Biochemist: The target is an Hpt domain-containing protein from Celeribacter sp.: MINISSLKTLENEIGYEDFMEVATLFLSEMDEALEKLPQIKDAPAMGDTLHFLKGASLNLGLTEFSELCISGEHHAKLGQIDAIDSAKIAEVYTASRHCLTDYLSGIGNTD

The starting nanobody, numbered sequentially along its chain, is: EVQLVESGGGLVQAGGSLRLSCVASGITPGSFASAWYRQPPGNERDWVATIIGGRSKAADSVKGRFTVSRDNAKNTLYLQMNSLEPEDTATYYCWDMFDYIWGQGTLVTVSS

Co-folded model of the target and the binder:
């Protein structure tokens, strides 16, 4: 579901507190993109959106979700917008997002 | 191939301003997320600011003084640095988070 090694690498590069802010920034942008995804009817716009989701998800270690974004971007580049299952993409994103936020809560839990 | 080239560094007096540029080539315009990092002399690289889509965030140490922005038509990332302090002296690097590449860096020296 998520690649912890990728997350730790990003955390080490940025520092814990800034990493949490950057991760929140990524999630906010991805949430907005996912809300718009079912309404995108233009293949270039869909491709751009999926390209962004791919890059953001790879940075956050969402490898399973990123594979759907890679496939969708490929279809969009071929003008095959009907081949892109936006409902499935949203479903996997939701599961991946929960896994990530659970992980982030665990490392951020300092008493 | 993707390349990032930083420019705009130099010597500036404390309280002054500089605008750094990072020009990306080999990337589709408007399709990269980027960050600015800096490496003070003799220290490790520190995160400065990130822009992702339409949202940006700056490190607390530079919040309110530094602004990151992007010109998608020119495939260029900017860092506007105001109210510079000697502690801002560093080599500033552009980082493309999607293609995992760094620029060569541009040196900023803030004199008191």
């Amino acid at each position: 579901m998520i690649n912890i090694s990728s997350l730790k690498t990003l955390e080490n590069e940025i520092g814990y507190e800034d990493f949490m802010e950057v991760a929140t920034l990524f999630l906010s942008e991805m949430d907005e993109a996912l809300e718009k995804l079912p309404q995108i009817k233009d293949a270039p716009a869909m491709g751009d959106t999926l390209h962004f989701l791919k890059g953001a998800s790879l940075n956050l270690g969402l490898t399973e979700f990123s594979e759907l974004c890679i496939s969708g971007e490929h279809h969009a580049k071929l003008g095959q917008i009907d081949a892109i299952d936006s409902a499935k993409i949203a479903e996997v994103y939701t599961a991946s997002r929960h896994c990530l936020t659970d992980y982030l809560s665990g490392i951020g839990n300092t008493d | 191939e993707v390349q990032l080239v930083e420019s705009g560094g130099g010597l500036v007096q404390a309280g002054g301003s500089l605008r750094l540029s990072c020009v990306a080539s080999g990337i589709t315009p408007g399709s990269f997320a980027s960050a600015w990092y800096r490496q003070p002399p003799g220290n490790e690289r520190d995160w400065v600011a990130t822009i992702i889509g339409g949202r940006s965030k700056a490190a607390d140490s530079v919040k309110g003084r530094f602004t990151v922005s992007r010109d998608n038509a020119k495939n260029t990332l900017y860092l506007q640095m105001n109210s510079l302090e000697p502690e801002d002296t560093a080599t500033y690097y552009c980082w493309d988070m999607f293609d995992y590449i760094w620029g060569q860096g541009t040196l900023v020296t803030v004199s008191s």

Structural biologist: All the structures and binding effects here come from computation, not measurement.

Biochemist: In the binder's CDR2, Arg55 forms salt bridges with target Glu29 and Glu32, and Lys57 rests against target Glu21. Would Arg55→Met/Lys57→Ile make the complex more or less stable?

Structural biologist: Less stable, by prediction, so the starting design remains our reference. The pose shifts, bringing Met55 to target Glu21 and Ile57 to target Asp18. Both salt bridges go, as does binder Gly54's backbone hydrogen bond to Glu29. This acidic surface probably favors positive charges.

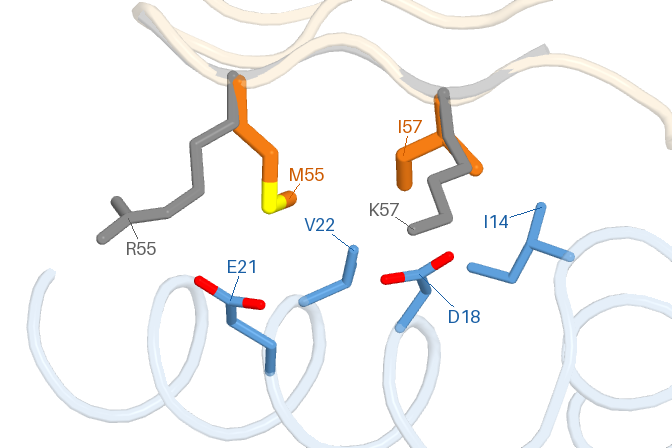
Arg55→Met/Lys57→Ile near target Asp18 and Glu21, with the old binder laid onto the new pose, old side chains gray, new ones orange and target residues blue. In every panel, a dashed line is a polar contact in that particular model; the discussion ignores those that don't recur across predictions.

Biochemist: Gly53 grazes target Glu29 and Phe52, while Ala58 has no steady contact. How does Gly53→Leu/Ala58→Asp affect the bound state?

Structural biologist: It is predicted to be greatly destabilised, with no reliable pose. Leucine may crowd the loop, or the acidic target may repel aspartate.

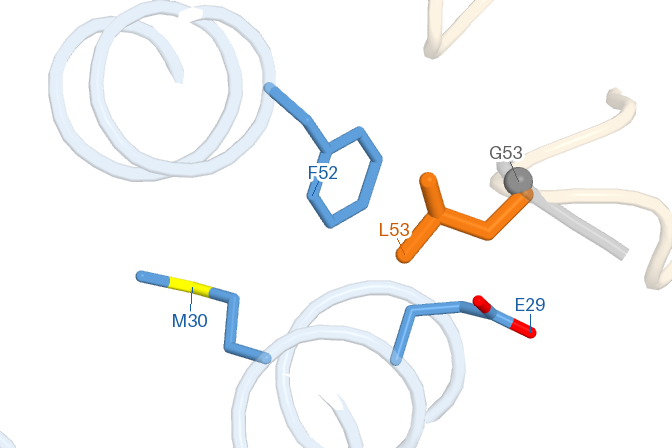
Gly53→Leu laid onto the reference pose, near target Glu29 and Phe52.

Biochemist: Ser56 brushes target Leu25. Would Ser56→Val/Lys57→Tyr, which also replaces the lysine against Glu21, compromise the hold?

Structural biologist: Yes, severely in the model, which finds no convincing arrangement. Losing that positive charge could again be responsible, though valine may contribute.

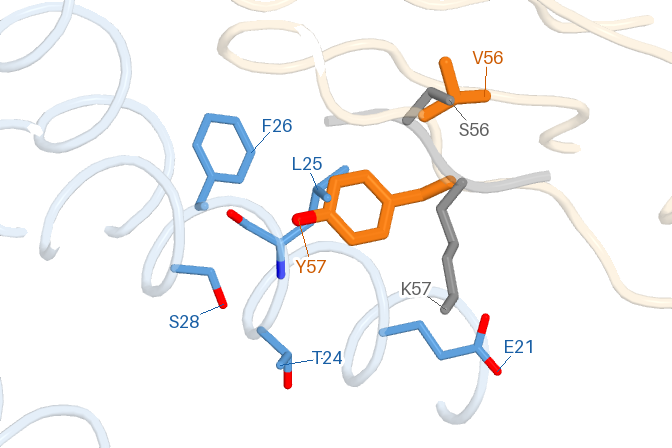
Ser56→Val/Lys57→Tyr on the reference pose, near target Glu21 and Leu25.

Biochemist: Thr50 lightly touches target Val22. CDR3's Met97 lies against target Phe26, its backbone hydrogen-bonded to target Asn59. Does Thr50→Arg/Met97→Ser gain or lose affinity?

Structural biologist: It loses much predicted affinity, and its placement is uncertain. Both changes plausibly suit a hydrophobic patch poorly: arginine brings bulk and charge, and serine offers little nonpolar surface.

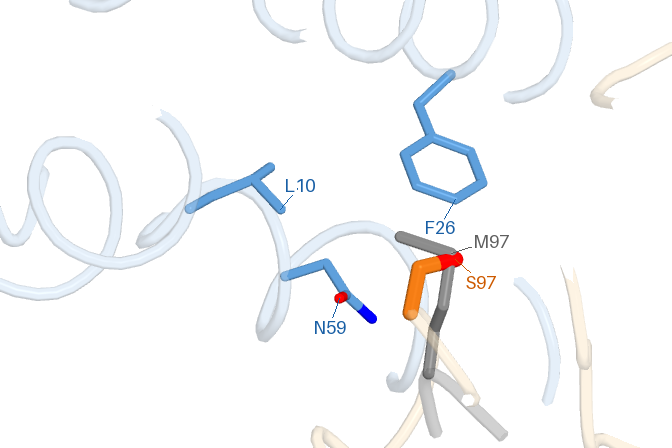
Met97→Ser beside target Leu10, Phe26 and Asn59.

Biochemist: Ile52 nestles among target Leu25, Phe26, Glu29 and Phe52. Does Ile52→Tyr/Arg55→Asn, which also replaces the salt-bridging arginine, cost us any binding?

Structural biologist: Yes, a great deal of computed binding, and no clear pose emerges. Tyrosine may be too large there, and asparagine cannot form salt bridges.

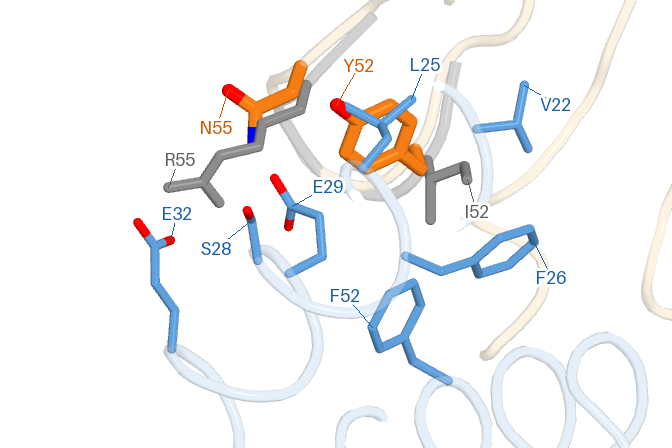
Ile52→Tyr/Arg55→Asn on the reference pose, near target Phe26, Glu29, Glu32 and Phe52.

Biochemist: CDR1's Ser31 skims target His51, as Ser56 does Leu25. Is the complex more or less stable with Ser31→Gly/Ser56→Leu?

Structural biologist: Less stable in the prediction, without a dependable pose. Such light contacts don't explain why.

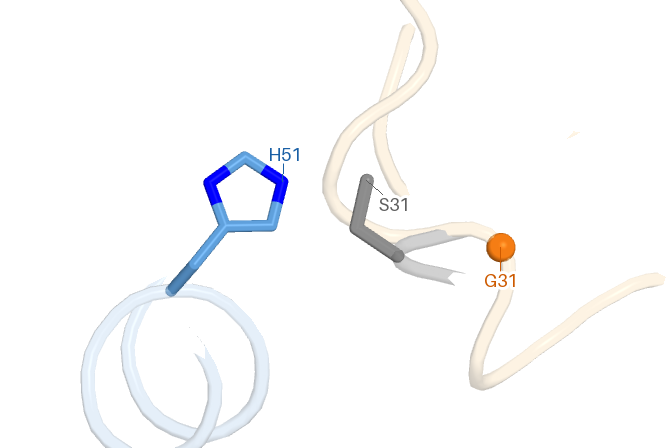
Ser31→Gly on the reference pose, beside target His51.

Biochemist: Tyr100 just reaches target Asn59, and Gly53 borders Glu29 and target Phe52. What does Gly53→Lys/Tyr100→Val do to the bound state?

Structural biologist: The model strongly destabilises it and cannot place the binder confidently. Even a positive residue near Glu29 brings no benefit in this pair, so position 53 may need glycine's smallness or flexibility.

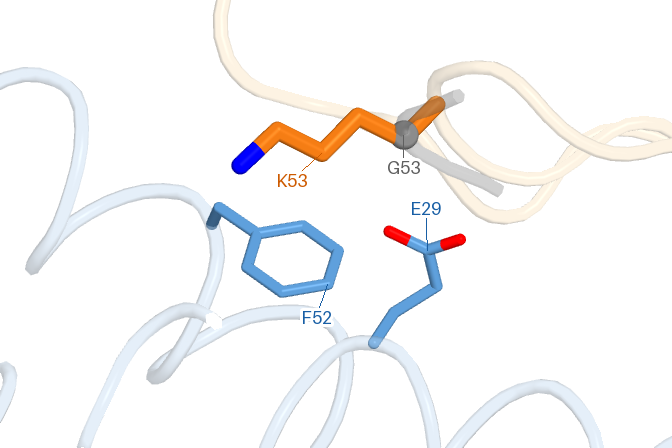
Gly53→Lys near target Glu29 and Phe52.

Biochemist: Would Ser31→Arg/Gly54→Asp weaken the hold, given Ser31's light touch on His51 and Gly54's backbone bond to Glu29?

Structural biologist: Probably, since it is predicted to be worse, with no settled pose. Aspartate beside Glu29 could be repelled, although the arginine isn't cleared of blame.

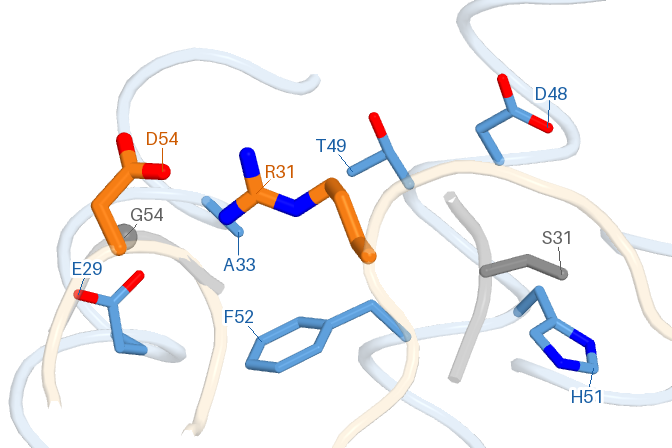
Ser31→Arg/Gly54→Asp near target Glu29, His51 and Phe52.

Biochemist: Ile52 sits in that largely hydrophobic cluster, and Tyr100 at the edge by Asn59. Does Ile52→Val/Tyr100→Arg gain or lose affinity?

Structural biologist: It gains predicted affinity and becomes the reference. Val52 keeps all of isoleucine's partners, while Arg100 grazes target Thr9, Glu13 and Asn59. Binder Lys57 takes over the Leu25 contact from Arg55. A snugger fit or a more complementary charge could explain the gain.

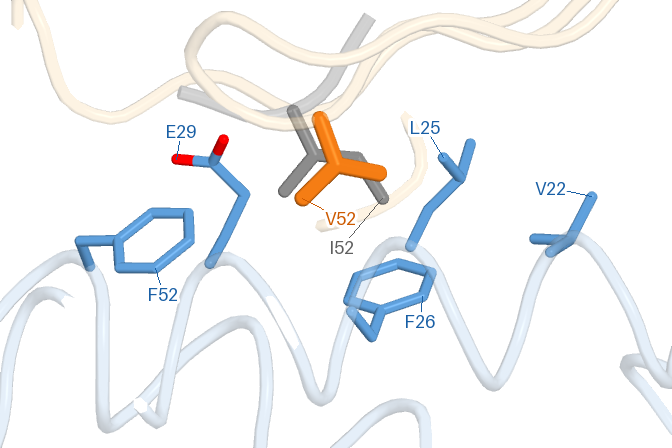
Ile52→Val among target Leu25, Phe26, Glu29 and Phe52.

Biochemist: Neither Phe32 nor Ser34 touches the target steadily. Does Phe32→Arg/Ser34→Met cost anything?

Structural biologist: No, computed binding improves, and we carry both forward. Arg32 brushes target His51, and Met34 makes no steady contact. Arg55 regains Leu25, while binder Asp60 comes near the like-charged target Asp18. These contacts don't readily account for the improvement.

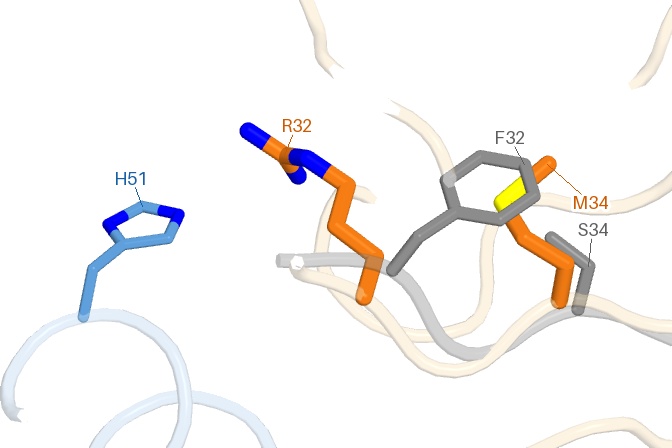
Phe32→Arg/Ser34→Met, with target His51.

Biochemist: Ala33 lies against target Phe26, and Trp95 grazes target Glu13. Would Ala33→Tyr/Trp95→Arg make the complex more or less stable?

Structural biologist: Far less stable, as modelled. Tyr33 keeps Phe26 and Arg95 forms a salt bridge with Glu13, but Thr50 loses Val22 and Met97 loses Phe26. The new bridge apparently cannot make up for disturbed hydrophobic packing.

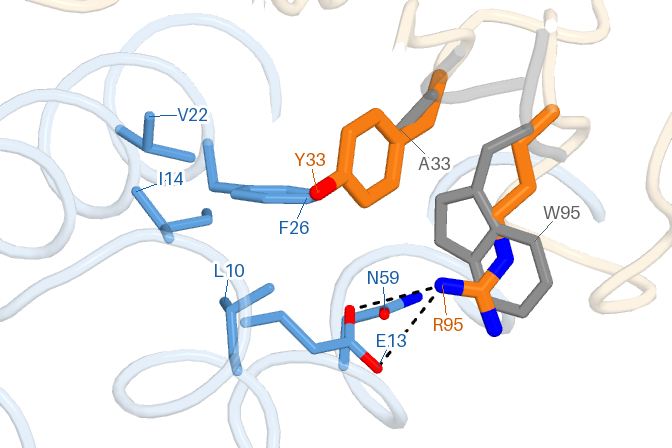
Ala33→Tyr/Trp95→Arg near target Glu13, Val22 and Phe26.

Biochemist: In the reference, Ser31 skims target Phe52 and Thr50 rests on Val22. How does Ser31→Tyr/Thr50→Ile affect the bound state?

Structural biologist: It is essentially unaltered in the prediction, so the reference stays. Tyr31 leans on Phe52, Ile50 keeps Val22 and Trp95 settles against Glu13, while Lys57 loses Leu25. The gains and losses may cancel.

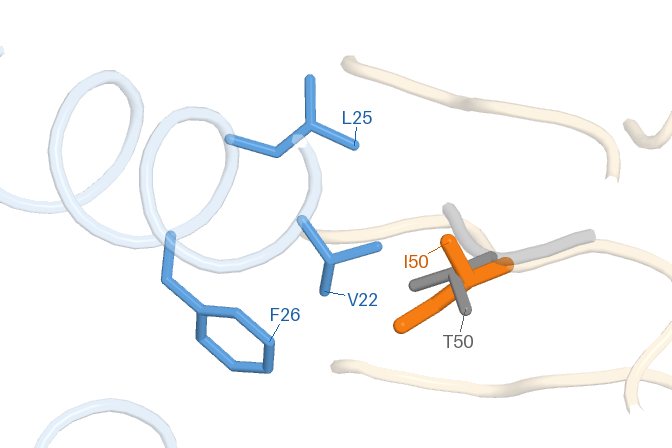
Thr50→Ile near target Val22, Leu25 and Phe26.

Biochemist: Phe98 covers target Phe52, Gly55 and Ala56, and Ser56 still brushes Leu25. Would Ser56→Thr/Phe98→Arg compromise the hold?

Structural biologist: Yes, badly by prediction, leaving no trustworthy pose. Arginine probably suits that nonpolar patch poorly, although every mutant that alters binder Ser56 has also fared worse.

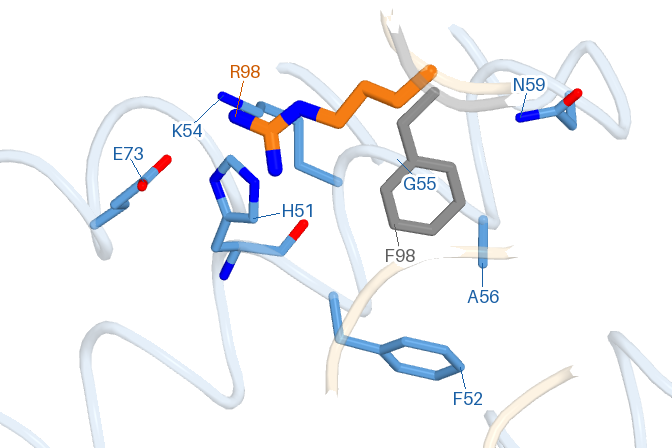
Phe98→Arg on the reference pose, near target Phe52, Gly55 and Ala56.

Biochemist: Take Thr50 on Val22 and Phe98 on that same patch. Does Thr50→Val/Phe98→Val gain or lose affinity?

Structural biologist: It gains in the model and becomes the reference. Val50 keeps Val22, and Val98 meets target His51, Phe52 and Gly55. Arg32 now presses on Phe52, Met97 rests against Asn59, and Asp60 makes a backbone hydrogen bond to Asp18, though Lys57 loses Leu25. Compact nonpolar side chains may let the surfaces seat better, but neither mutation can be credited alone.

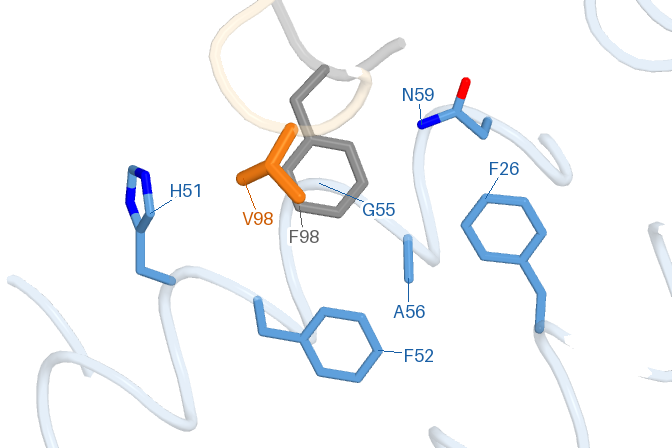
Phe98→Val near target His51, Phe52 and Gly55.

Biochemist: Gly53 grazes Glu29, and Met97 touches both Phe26 and Asn59. Does Gly53→Leu/Met97→Gln cost us binding?

Structural biologist: Yes, predicted binding falls sharply and the pose is unresolved. That fits both earlier suspicions: position 53 may not tolerate a large side chain, and position 97 may need a nonpolar one.

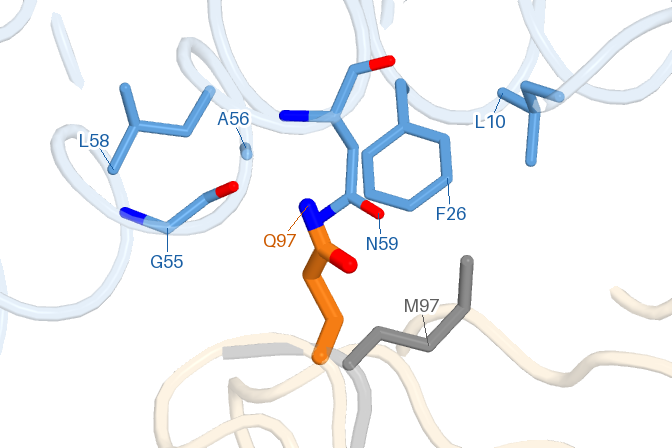
Met97→Gln on the reference pose, near target Phe26 and Asn59.

Biochemist: Gly30 has no steady contact, and Ala33 sits against Phe26. Is the complex more or less stable with Gly30→Ser/Ala33→Leu?

Structural biologist: About equally stable by prediction, so we keep the reference. Ser30 has no steady partner either. Leu33 adds target Phe52, Gly55 and Ala56, while Met97 loses its packing against Asn59. Leucine seems to fit without a net benefit.

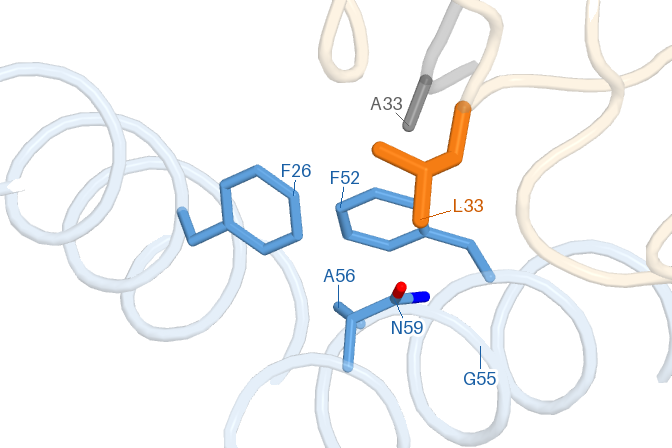
Ala33→Leu among target Phe26, Phe52, Gly55 and Ala56.

Biochemist: Which design is best overall?

Structural biologist: The one carrying Phe32→Arg/Ser34→Met/Thr50→Val/Ile52→Val/Phe98→Val/Tyr100→Arg. It is predicted to bind far better than the start, with a confidently modelled interface: EVQLVESGGGLVQAGGSLRLSCVASGITPGSRAMAWYRQPPGNERDWVAVIVGGRSKAADSVKGRFTVSRDNAKNTLYLQMNSLEPEDTATYYCWDMVDRIWGQGTLVTVSS

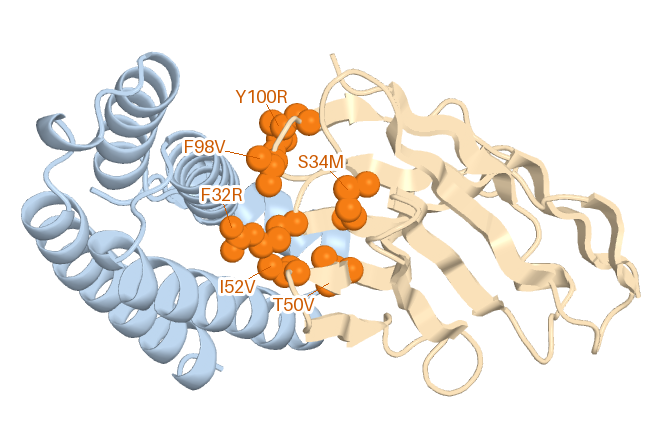
The whole final complex, with the target pale blue, the binder pale orange and the changed side chains as orange spheres.

Biochemist: What does this target want from a binder?

Structural biologist: The predictions favor modestly sized nonpolar side chains against its helices: binder Val50 on target Val22, Val52 and Val98 on target Phe52, and Ala33 and Met97 on target Phe26. Framework Trp47 covers target Ile14, Asp18 and Val22.

Around that patch, they favor positive charges, with binder Arg55 bridging to target Glu29 and Glu32, and Lys57 to Asp18 and Glu21. Hydrogen bonds join binder Tyr37 to Glu13, Asp99 to His51, Gly54 to Glu29 and Met97 to Asn59.

They argue against removing those charges, replacing binder Gly53, Gly54 or Ser56, putting tyrosine at 33 or 52, arginine at 50, 95 or 98, or a small or neutral polar residue at 97. Since every mutation came with a partner, each of these preferences remains an inference.